Mutating a minibinder against a bacterial ferredoxin

The target is a bacterial ferredoxin: MKQHTVIKVWVDTDVCLAHYLCVHEAPRVFEEREGAVSVHIKPEADTQLLRDESENLFWAAAICPVSAIKLKLDTGEVIDGDSEIIKQFIACQRRT

The starting minibinder is: QSLDEILALIREAAIDMAFIIRYGDEEAIKRALELIEELAEYKNMPIVRIHMNEIAKVFKKYGYDDIVEEMRRKGLIDIN

A model of the two together, with the target as the first chain:
Amino acid sequence: MKQHTVIKVWVDTDVCLAHYLCVHEAPRVFEEREGAVSVHIKPEADTQLLRDESENLFWAAAICPVSAIKLKLDTGEVIDGDSEIIKQFIACQRRT
Amino acid sequence: QSLDEILALIREAAIDMAFIIRYGDEEAIKRALELIEELAEYKNMPIVRIHMNEIAKVFKKYGYDDIVEEMRRKGLIDIN
Repeated sequence: MKQHTVIKVWVDTDVCLAHYLCVHEAPRVFEEREGAVSVHIKPEADTQLLRDESENLFWAAAICPVSAIKLKLDTGEVIDGDSEIIKQFIACQRRT
Repeated sequence: QSLDEILALIREAAIDMAFIIRYGDEEAIKRALELIEELAEYKNMPIVRIHMNEIAKVFKKYGYDDIVEEMRRKGLIDIN
């Protein structure tokens, strides 16, 4: 049973629509800032926090309608909400 | 009806979508359908259609075609 861990996260601010669903899914990582047109990553979101929050980050990437949340995995792969690994993860989670 | 209030309704609908998809929350389905009805009053506003089209894409991606059809019936979305 292997779950990939997230080692890096970023937001494609060119496509983000500021739904703030990622804040809802991973509030320890993402934040809404007053007056901003896109979501921001908290400055305290270090590598250890990202590893601990990997499940929530997968959900944040999955739920973003424009796939603005990008994740780098411990395998070196970069994924987003359109990636097959995200779709497989969600399918496994929802089975129960 | 202010723009801020309409954006708040859109955010509430997005949150209900997340609860439906992640937790299978049936009460969130009822709330989402009520918000869709309320947002239908503003279906001609471009900001409403932009956000509703994106929300519908996520519902469709994860198999909630019935909710997508209700959004379409109310005139809120342009996607199939």

All structures and binding effects described here are computed predictions, and none has been measured.

1. R22Y and K61S together rank lower than the starting design. In that design, binder Arg22 on helix 1 forms a salt bridge with target Glu25, hydrogen bonds to Asn56 and lies against Trp59, while binder Lys61 on helix 3 hydrogen bonds to the backbone of target Gly81. Tyrosine lacks the charge and serine the reach, so either could be costly, but the variant has no reliable pose to inspect. The starting sequence remains the working design.

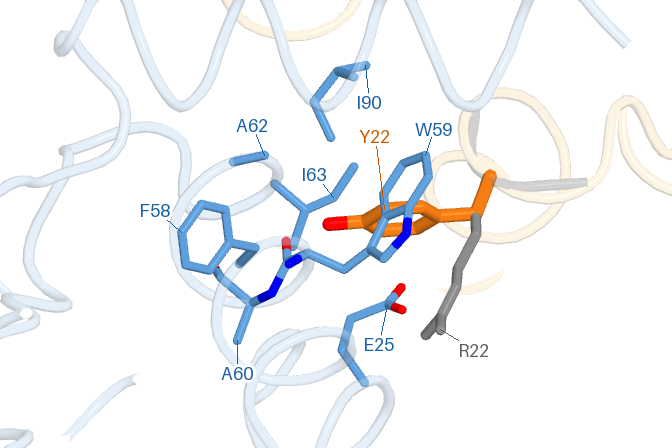
R22Y laid onto the earlier pose near target Glu25, Trp59 and Ile63, with the old side chain gray, the new one orange and target residues blue. Throughout, dashed lines are the polar contacts of just the one model drawn; some don't hold up in repeat predictions, and the text doesn't count them.

2. With A14G and E54L, the design ranks far higher. On binder helix 1, Ala14 rests against target Leu21, which glycine only grazes. On helix 3, Leu54 meets the same target residues as Glu54, Pro65 and Val66. Leucine probably suits this nonpolar loop better than a carboxylate does, although the step cannot divide the credit between the mutations. Both enter the working design.

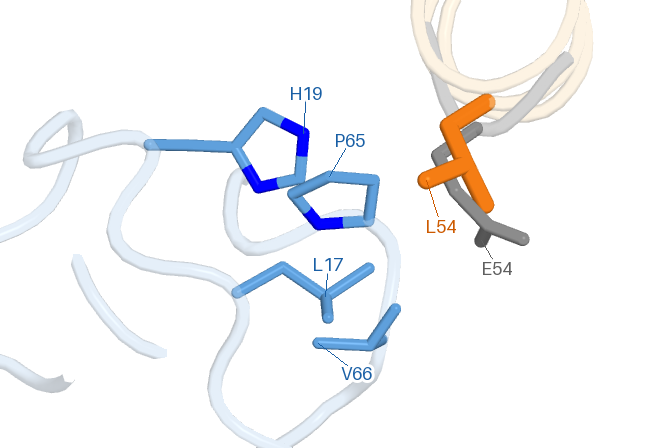
E54L beside target Leu17, His19, Pro65 and Val66.

3. I50R ranks lower than the working design. Binder Ile50, on helix 3, has no lasting contact with the target, whereas arginine reaches target Leu17. The added contact brings no predicted benefit, perhaps because it puts a charged side chain beside a hydrocarbon one without supplying a salt bridge. Ile50 stays.

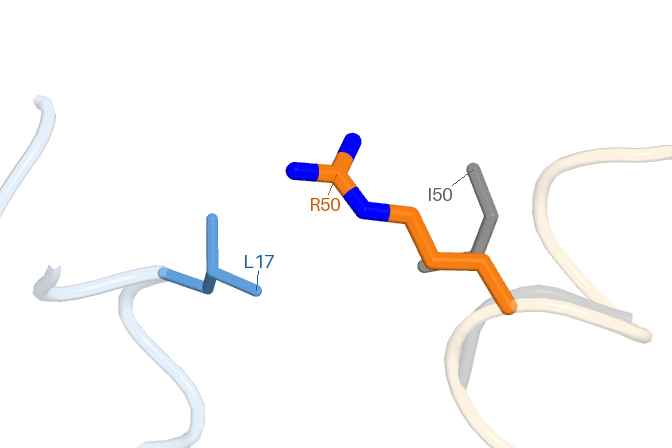
I50R beside target Leu17.

4. V58F drops the design far lower in the ranking. Binder Val58, on helix 3, sits against the ring of target Pro65. With phenylalanine, the binder cannot be placed on the target with confidence. A plausible reading is that valine already fills the available space and an aromatic ring crowds it. Val58 is kept.

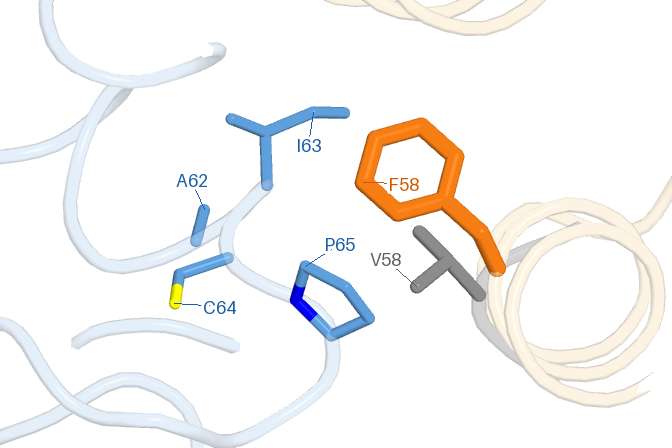
V58F laid onto the earlier pose near target Ala62, Ile63, Cys64 and Pro65.

5. The pair R11K and L54V ranks far lower. Binder Arg11, on helix 1, both forms a salt bridge with target Glu32 and leans on Tyr20; lysine keeps only the salt bridge. Binder Val54 still touches target Pro65 but no longer Val66. Both substitutions look conservative, yet each gives up packing, presumably because lysine lacks the flat guanidinium group and valine is shorter than leucine. Their separate costs are unknown, and neither is adopted.

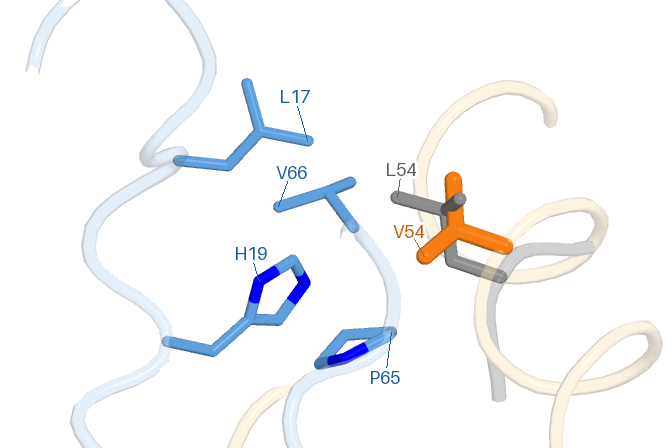
L54V near target Leu17, His19, Pro65 and Val66.

6. Combining L54R with I77V gives a design that ranks far lower. Binder Arg54 retains target Val66 but loses Pro65, and the whole pose shifts. Binder Met17 comes away from target Ile63, and binder Tyr62 loses its hydrogen bond to the backbone of target Ala62. Position 77, in a binder loop, makes no regular target contact with either side chain. A charge on the nonpolar patch is therefore the likelier cause, though it is not isolated. Both mutations are discarded.

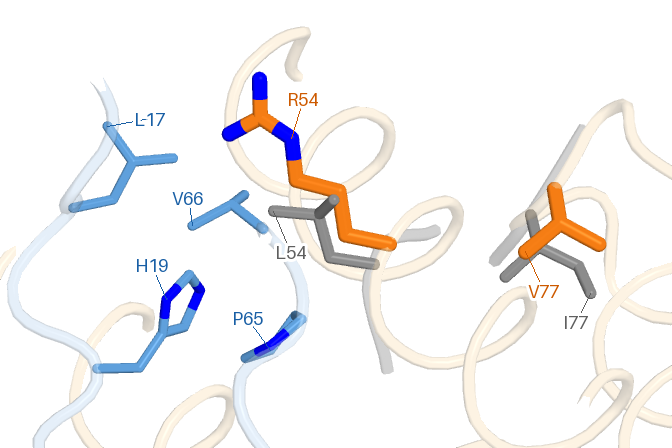
The L54R and I77V variant, with target Leu17, His19, Pro65 and Val66.

7. I15Y with L54Y ranks far lower. In the working design, binder Ile15 on helix 1 contacts target His24, and Leu54 covers target Pro65 and Val66. The variant yields no trustworthy pose. Tyrosine adds a rigid ring and a hydroxyl at each site, and either may be more than the surface can accommodate. The working design keeps its aliphatic residues.

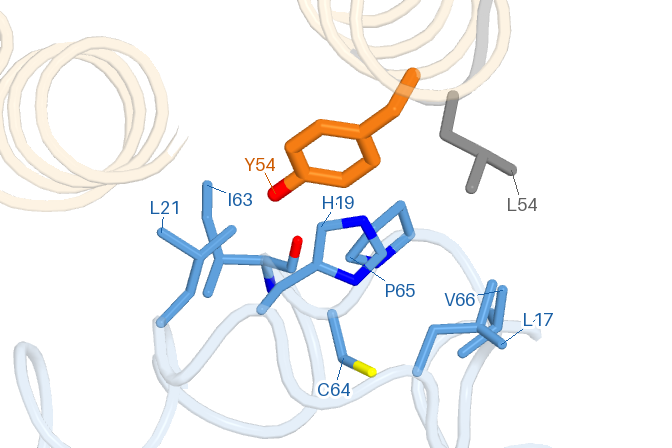
L54Y laid onto the earlier pose near target His19, Leu21, Pro65 and Val66.

8. On its own, M17R ranks far lower. Binder Met17, on helix 1, lies against target Ile63, as do binder Ala18 and Ile21. Arginine leaves the predicted binding mode uncertain. It is long and flexible like methionine, but its charged tip is probably hard to bury in this nonpolar cluster. Met17 is retained.

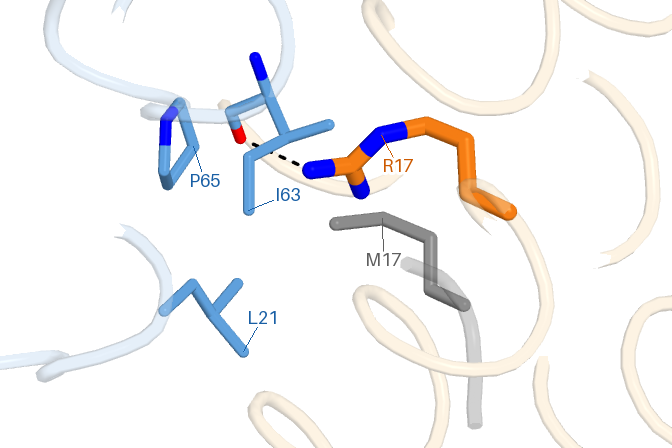
M17R with target Leu21, Ile63 and Pro65.

9. A18N and Y64R place the design far lower. Before the mutations, the methyl group of binder Ala18 touches target Ile63, and binder Tyr64, in a loop, rests along target Arg94. Afterwards no dependable pose emerges. Asparagine may be too large and polar for the first site, and arginine at the second would bring like charges together. Either could explain the result, and both are set aside.

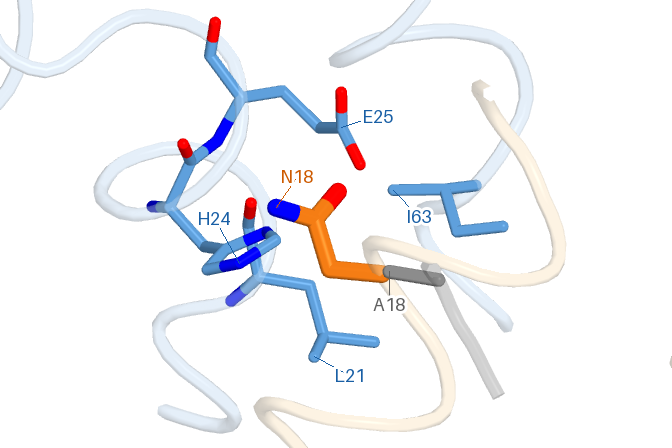
A18N laid onto the earlier pose near target Leu21, His24, Glu25 and Ile63.

10. The single mutation Y62L ranks far lower. Binder Tyr62, on helix 3, nestles against target Ala62 and Ile90 and hydrogen bonds to the Ala62 backbone, while its own backbone bonds to target Arg94. The leucine variant has no well-defined placement. Leucine keeps the main chain and some hydrophobicity, so the ring, its hydroxyl or both appear to be what matters. Tyr62 remains.

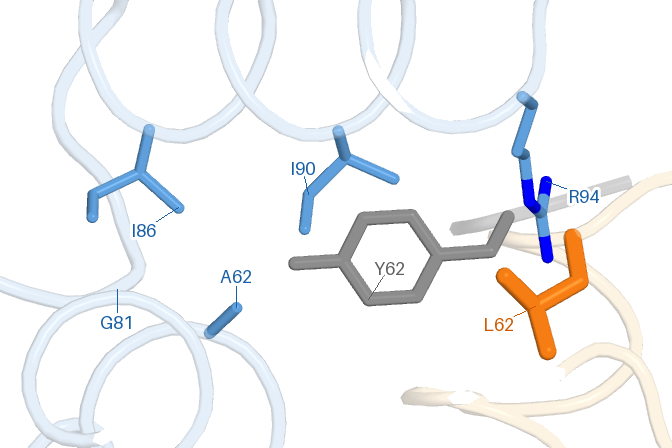
Y62L laid onto the earlier pose near target Ala62, Ile86, Ile90 and Arg94.

11. F19I plus R22G ranks far lower. Binder Phe19, on helix 1, presses against target His24, which isoleucine hardly reaches. Binder Gly22 loses the salt bridge to target Glu25 and the hydrogen bond to Asn56, leaving only a faint touch on Trp59. This stretch of helix 1 is stripped of much of its contact, and glycine may also make it less stable. Neither mutation carries forward.

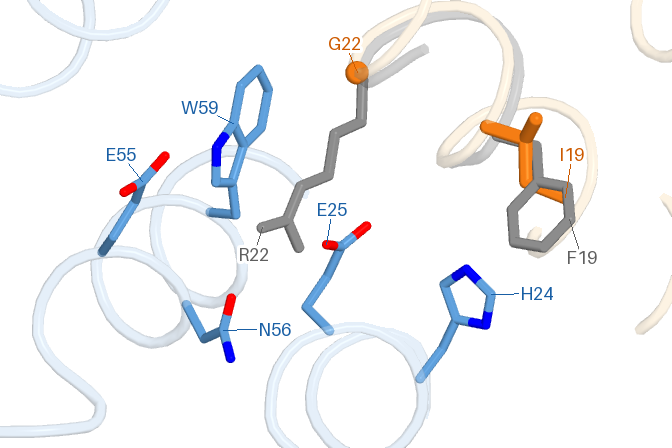
R22G and F19I near target His24, Glu25, Asn56 and Trp59.

12. When A18R accompanies R22F, the design ranks far lower. The working design has binder Ala18 against target Ile63 and binder Arg22 engaging target Glu25, Asn56 and Trp59; the variant's pose is too uncertain to read. An arginine one helical turn earlier evidently does not make up for the one removed. It may crowd target Ile63, while phenylalanine cannot form the polar bonds. The pair is dropped.

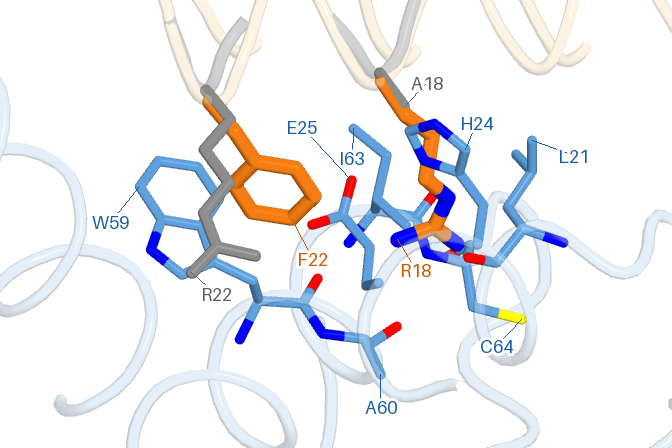
A18R and R22F laid onto the earlier pose near target Glu25, Trp59 and Ile63.

13. G14N and F19V together rank far lower. Binder Asn14 only brushes target Leu21 and Ile63, adding little to the slight Leu21 contact of glycine. Binder Val19 loses the hold that phenylalanine has on target His24. The pose moves, and binder Arg11 no longer leans on target Tyr20. As in step 11, a smaller branched residue at 19 seems to fall short of the histidine, though again a second mutation clouds the cause. The working design is unchanged.

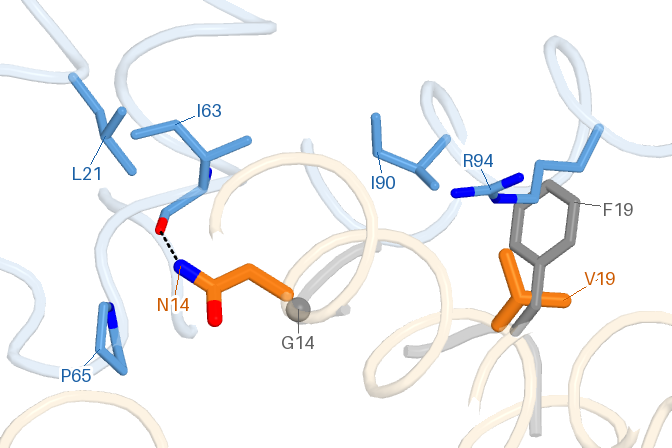
G14N and F19V, with the old binder laid onto the new pose and target Leu21, Ile63 and Pro65 among the residues drawn.

14. R22N paired with H51F ranks far lower. Binder His51, on helix 3, both touches target His19 and hydrogen bonds to it, a bond that a phenylalanine side chain cannot make. Asparagine at binder position 22 is polar but short and neutral, so it cannot reproduce the salt bridge to target Glu25. With no credible pose for the variant, these explanations remain inferences. Arg22 and His51 stay.

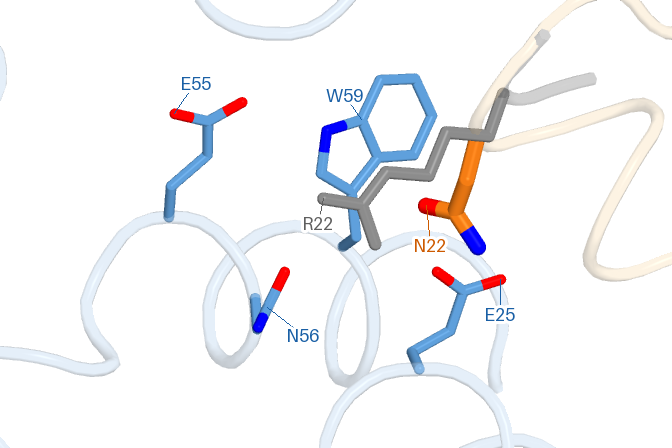
R22N laid onto the earlier pose near target Glu25, Glu55, Asn56 and Trp59.

15. A18Y with R22F also ranks far lower. Two aromatic rings replace the small binder Ala18 beside target Ile63 and the charged binder Arg22 beside target Glu25, Asn56 and Trp59. The prediction does not settle on a binding mode. Crowding at 18 would fit the asparagine and arginine variants too, but each of these larger residues comes with another mutation. Neither ring is kept.

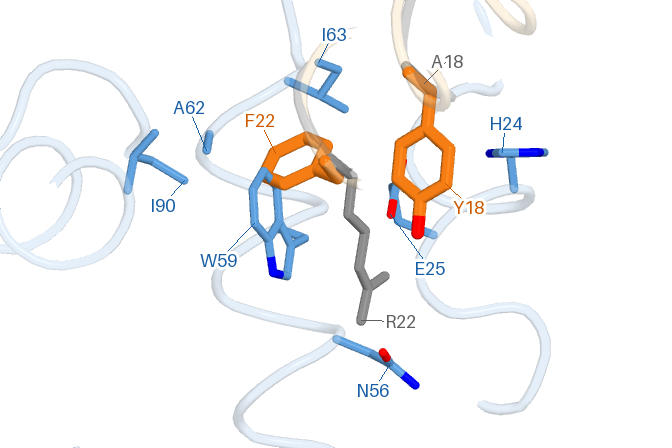
R22F and A18Y laid onto the earlier pose near target His24, Glu25, Trp59 and Ile63.

16. I55F ranks far higher. Binder Ile55, on helix 3, makes no consistent target contact, while phenylalanine reaches both target His19 and Pro65. Flat aromatic rings pair well with histidine and proline, and this one probably fills space that isoleucine leaves open, unlike the ring tried at the already engaged position 58. The gain comes even though binder Tyr64 loses contact with target Arg94. Phe55 joins the working design.

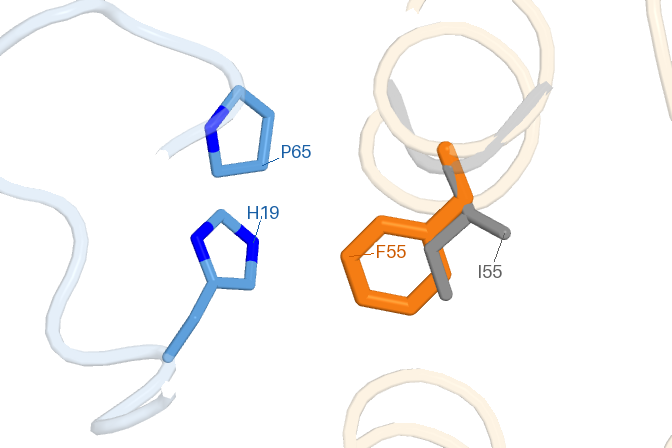
I55F beside target His19 and Pro65.

17. M52L ranks lower than the new working design. Neither methionine nor leucine at this position on binder helix 3 stays in touch with the target, so the contacts do not explain the result. An effect on the binder's internal packing is possible. Met52 stays.

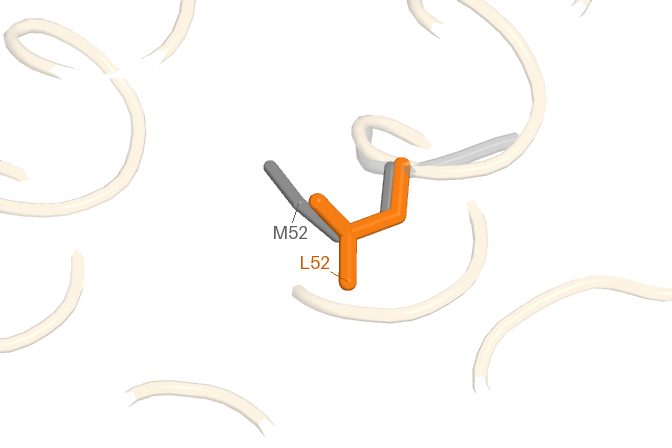
M52L, with no target residue close enough to be drawn.

18. L9M and H51D leave the ranking about level. Binder position 9, on helix 1, has no persistent target contact before or after. Binder His51 now rests against target Leu17 as well as His19; aspartate gives up that packing but keeps a hydrogen bond to His19. Binder Leu54 also regains target Pro65, which it does not reach in the current working design. The hydrogen bond may matter more than the ring at 51, or gains and losses may cancel. The mutations are not taken up.

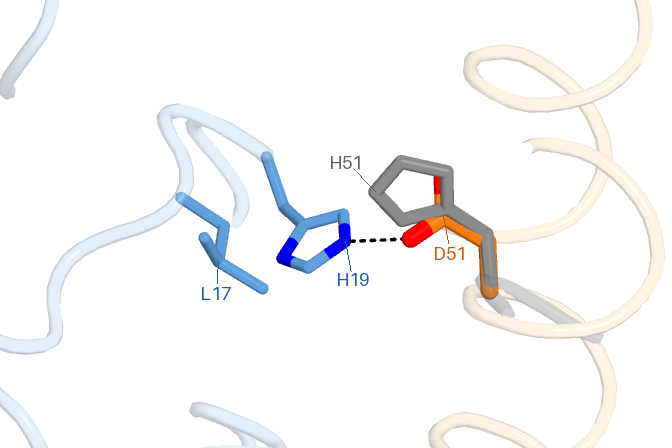
H51D beside target Leu17 and His19.

19. R22L ranks far lower. Leucine could offer a nonpolar surface to target Trp59, but it can form neither binder Arg22's salt bridge to target Glu25 nor its hydrogen bond to Asn56, and the variant cannot be positioned reliably. Because this mutation stands alone, it shows that replacing Arg22 is enough to cause a large predicted loss, in line with the paired tyrosine, glycine, phenylalanine and asparagine variants. Arg22 is kept.

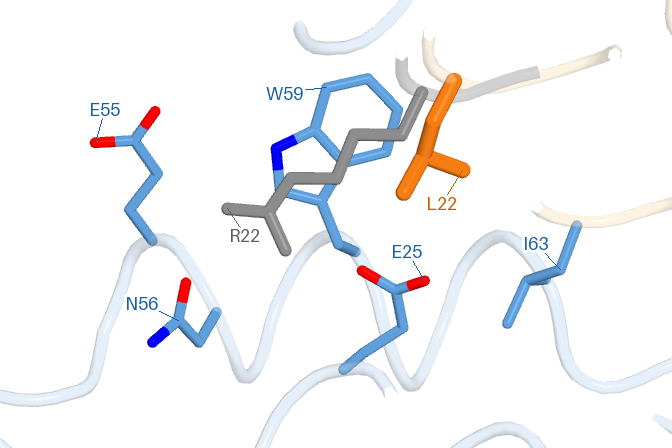
R22L laid onto the earlier pose near target Glu25, Asn56, Trp59 and Ile63.

The best design overall is the one from step 16, carrying A14G, E54L and I55F. It ranks far higher than the start and has a confidently predicted interface. Its sequence is: QSLDEILALIREAGIDMAFIIRYGDEEAIKRALELIEELAEYKNMPIVRIHMNLFAKVFKKYGYDDIVEEMRRKGLIDIN

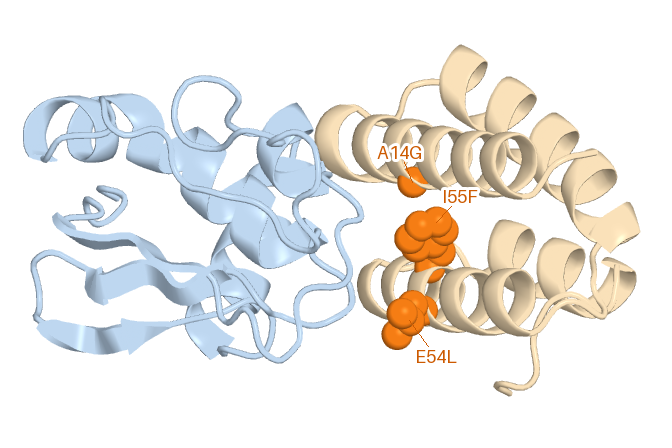
The final complex, with the target pale blue, the binder pale orange and the side chains that differ from the start as orange spheres.

For this target, the predictions favor a binder that covers the nonpolar surface around target Ile63, Pro65 and Val66, with polar bonds around it. On binder helix 3, they favor phenylalanine at 55 against target His19 and Pro65, and compact valine at 58 against Pro65. Leucine at 54 against target Val66 is also preferred, although its gain is shared with Gly14. Tyrosine at 62 supplies packing against target Ala62 and Ile90 along with hydrogen bonding. Position 51 appears to suit a hydrogen-bonding partner for target His19, and Lys61 reaches the backbone of target Gly81.

On binder helix 1, the predictions favor arginine at 22 for target Glu25, Asn56 and Trp59, and nonpolar Met17 against target Ile63, where Ala18 and the untested Ile21 also sit. Evidence from paired mutations supports keeping 18 small, Phe19 against target His24, and Arg11 against target Tyr20 and Glu32.

The predictions disfavor replacing Arg22 or Tyr62, placing arginine against the nonpolar surface at 17, 50 or 54, and adding bulk at 58 or, less certainly, at 18. An extra contact alone is no assurance of better predicted binding: the one that clearly pays off brings a nonpolar ring to a matching surface from a position that has no steady contact beforehand.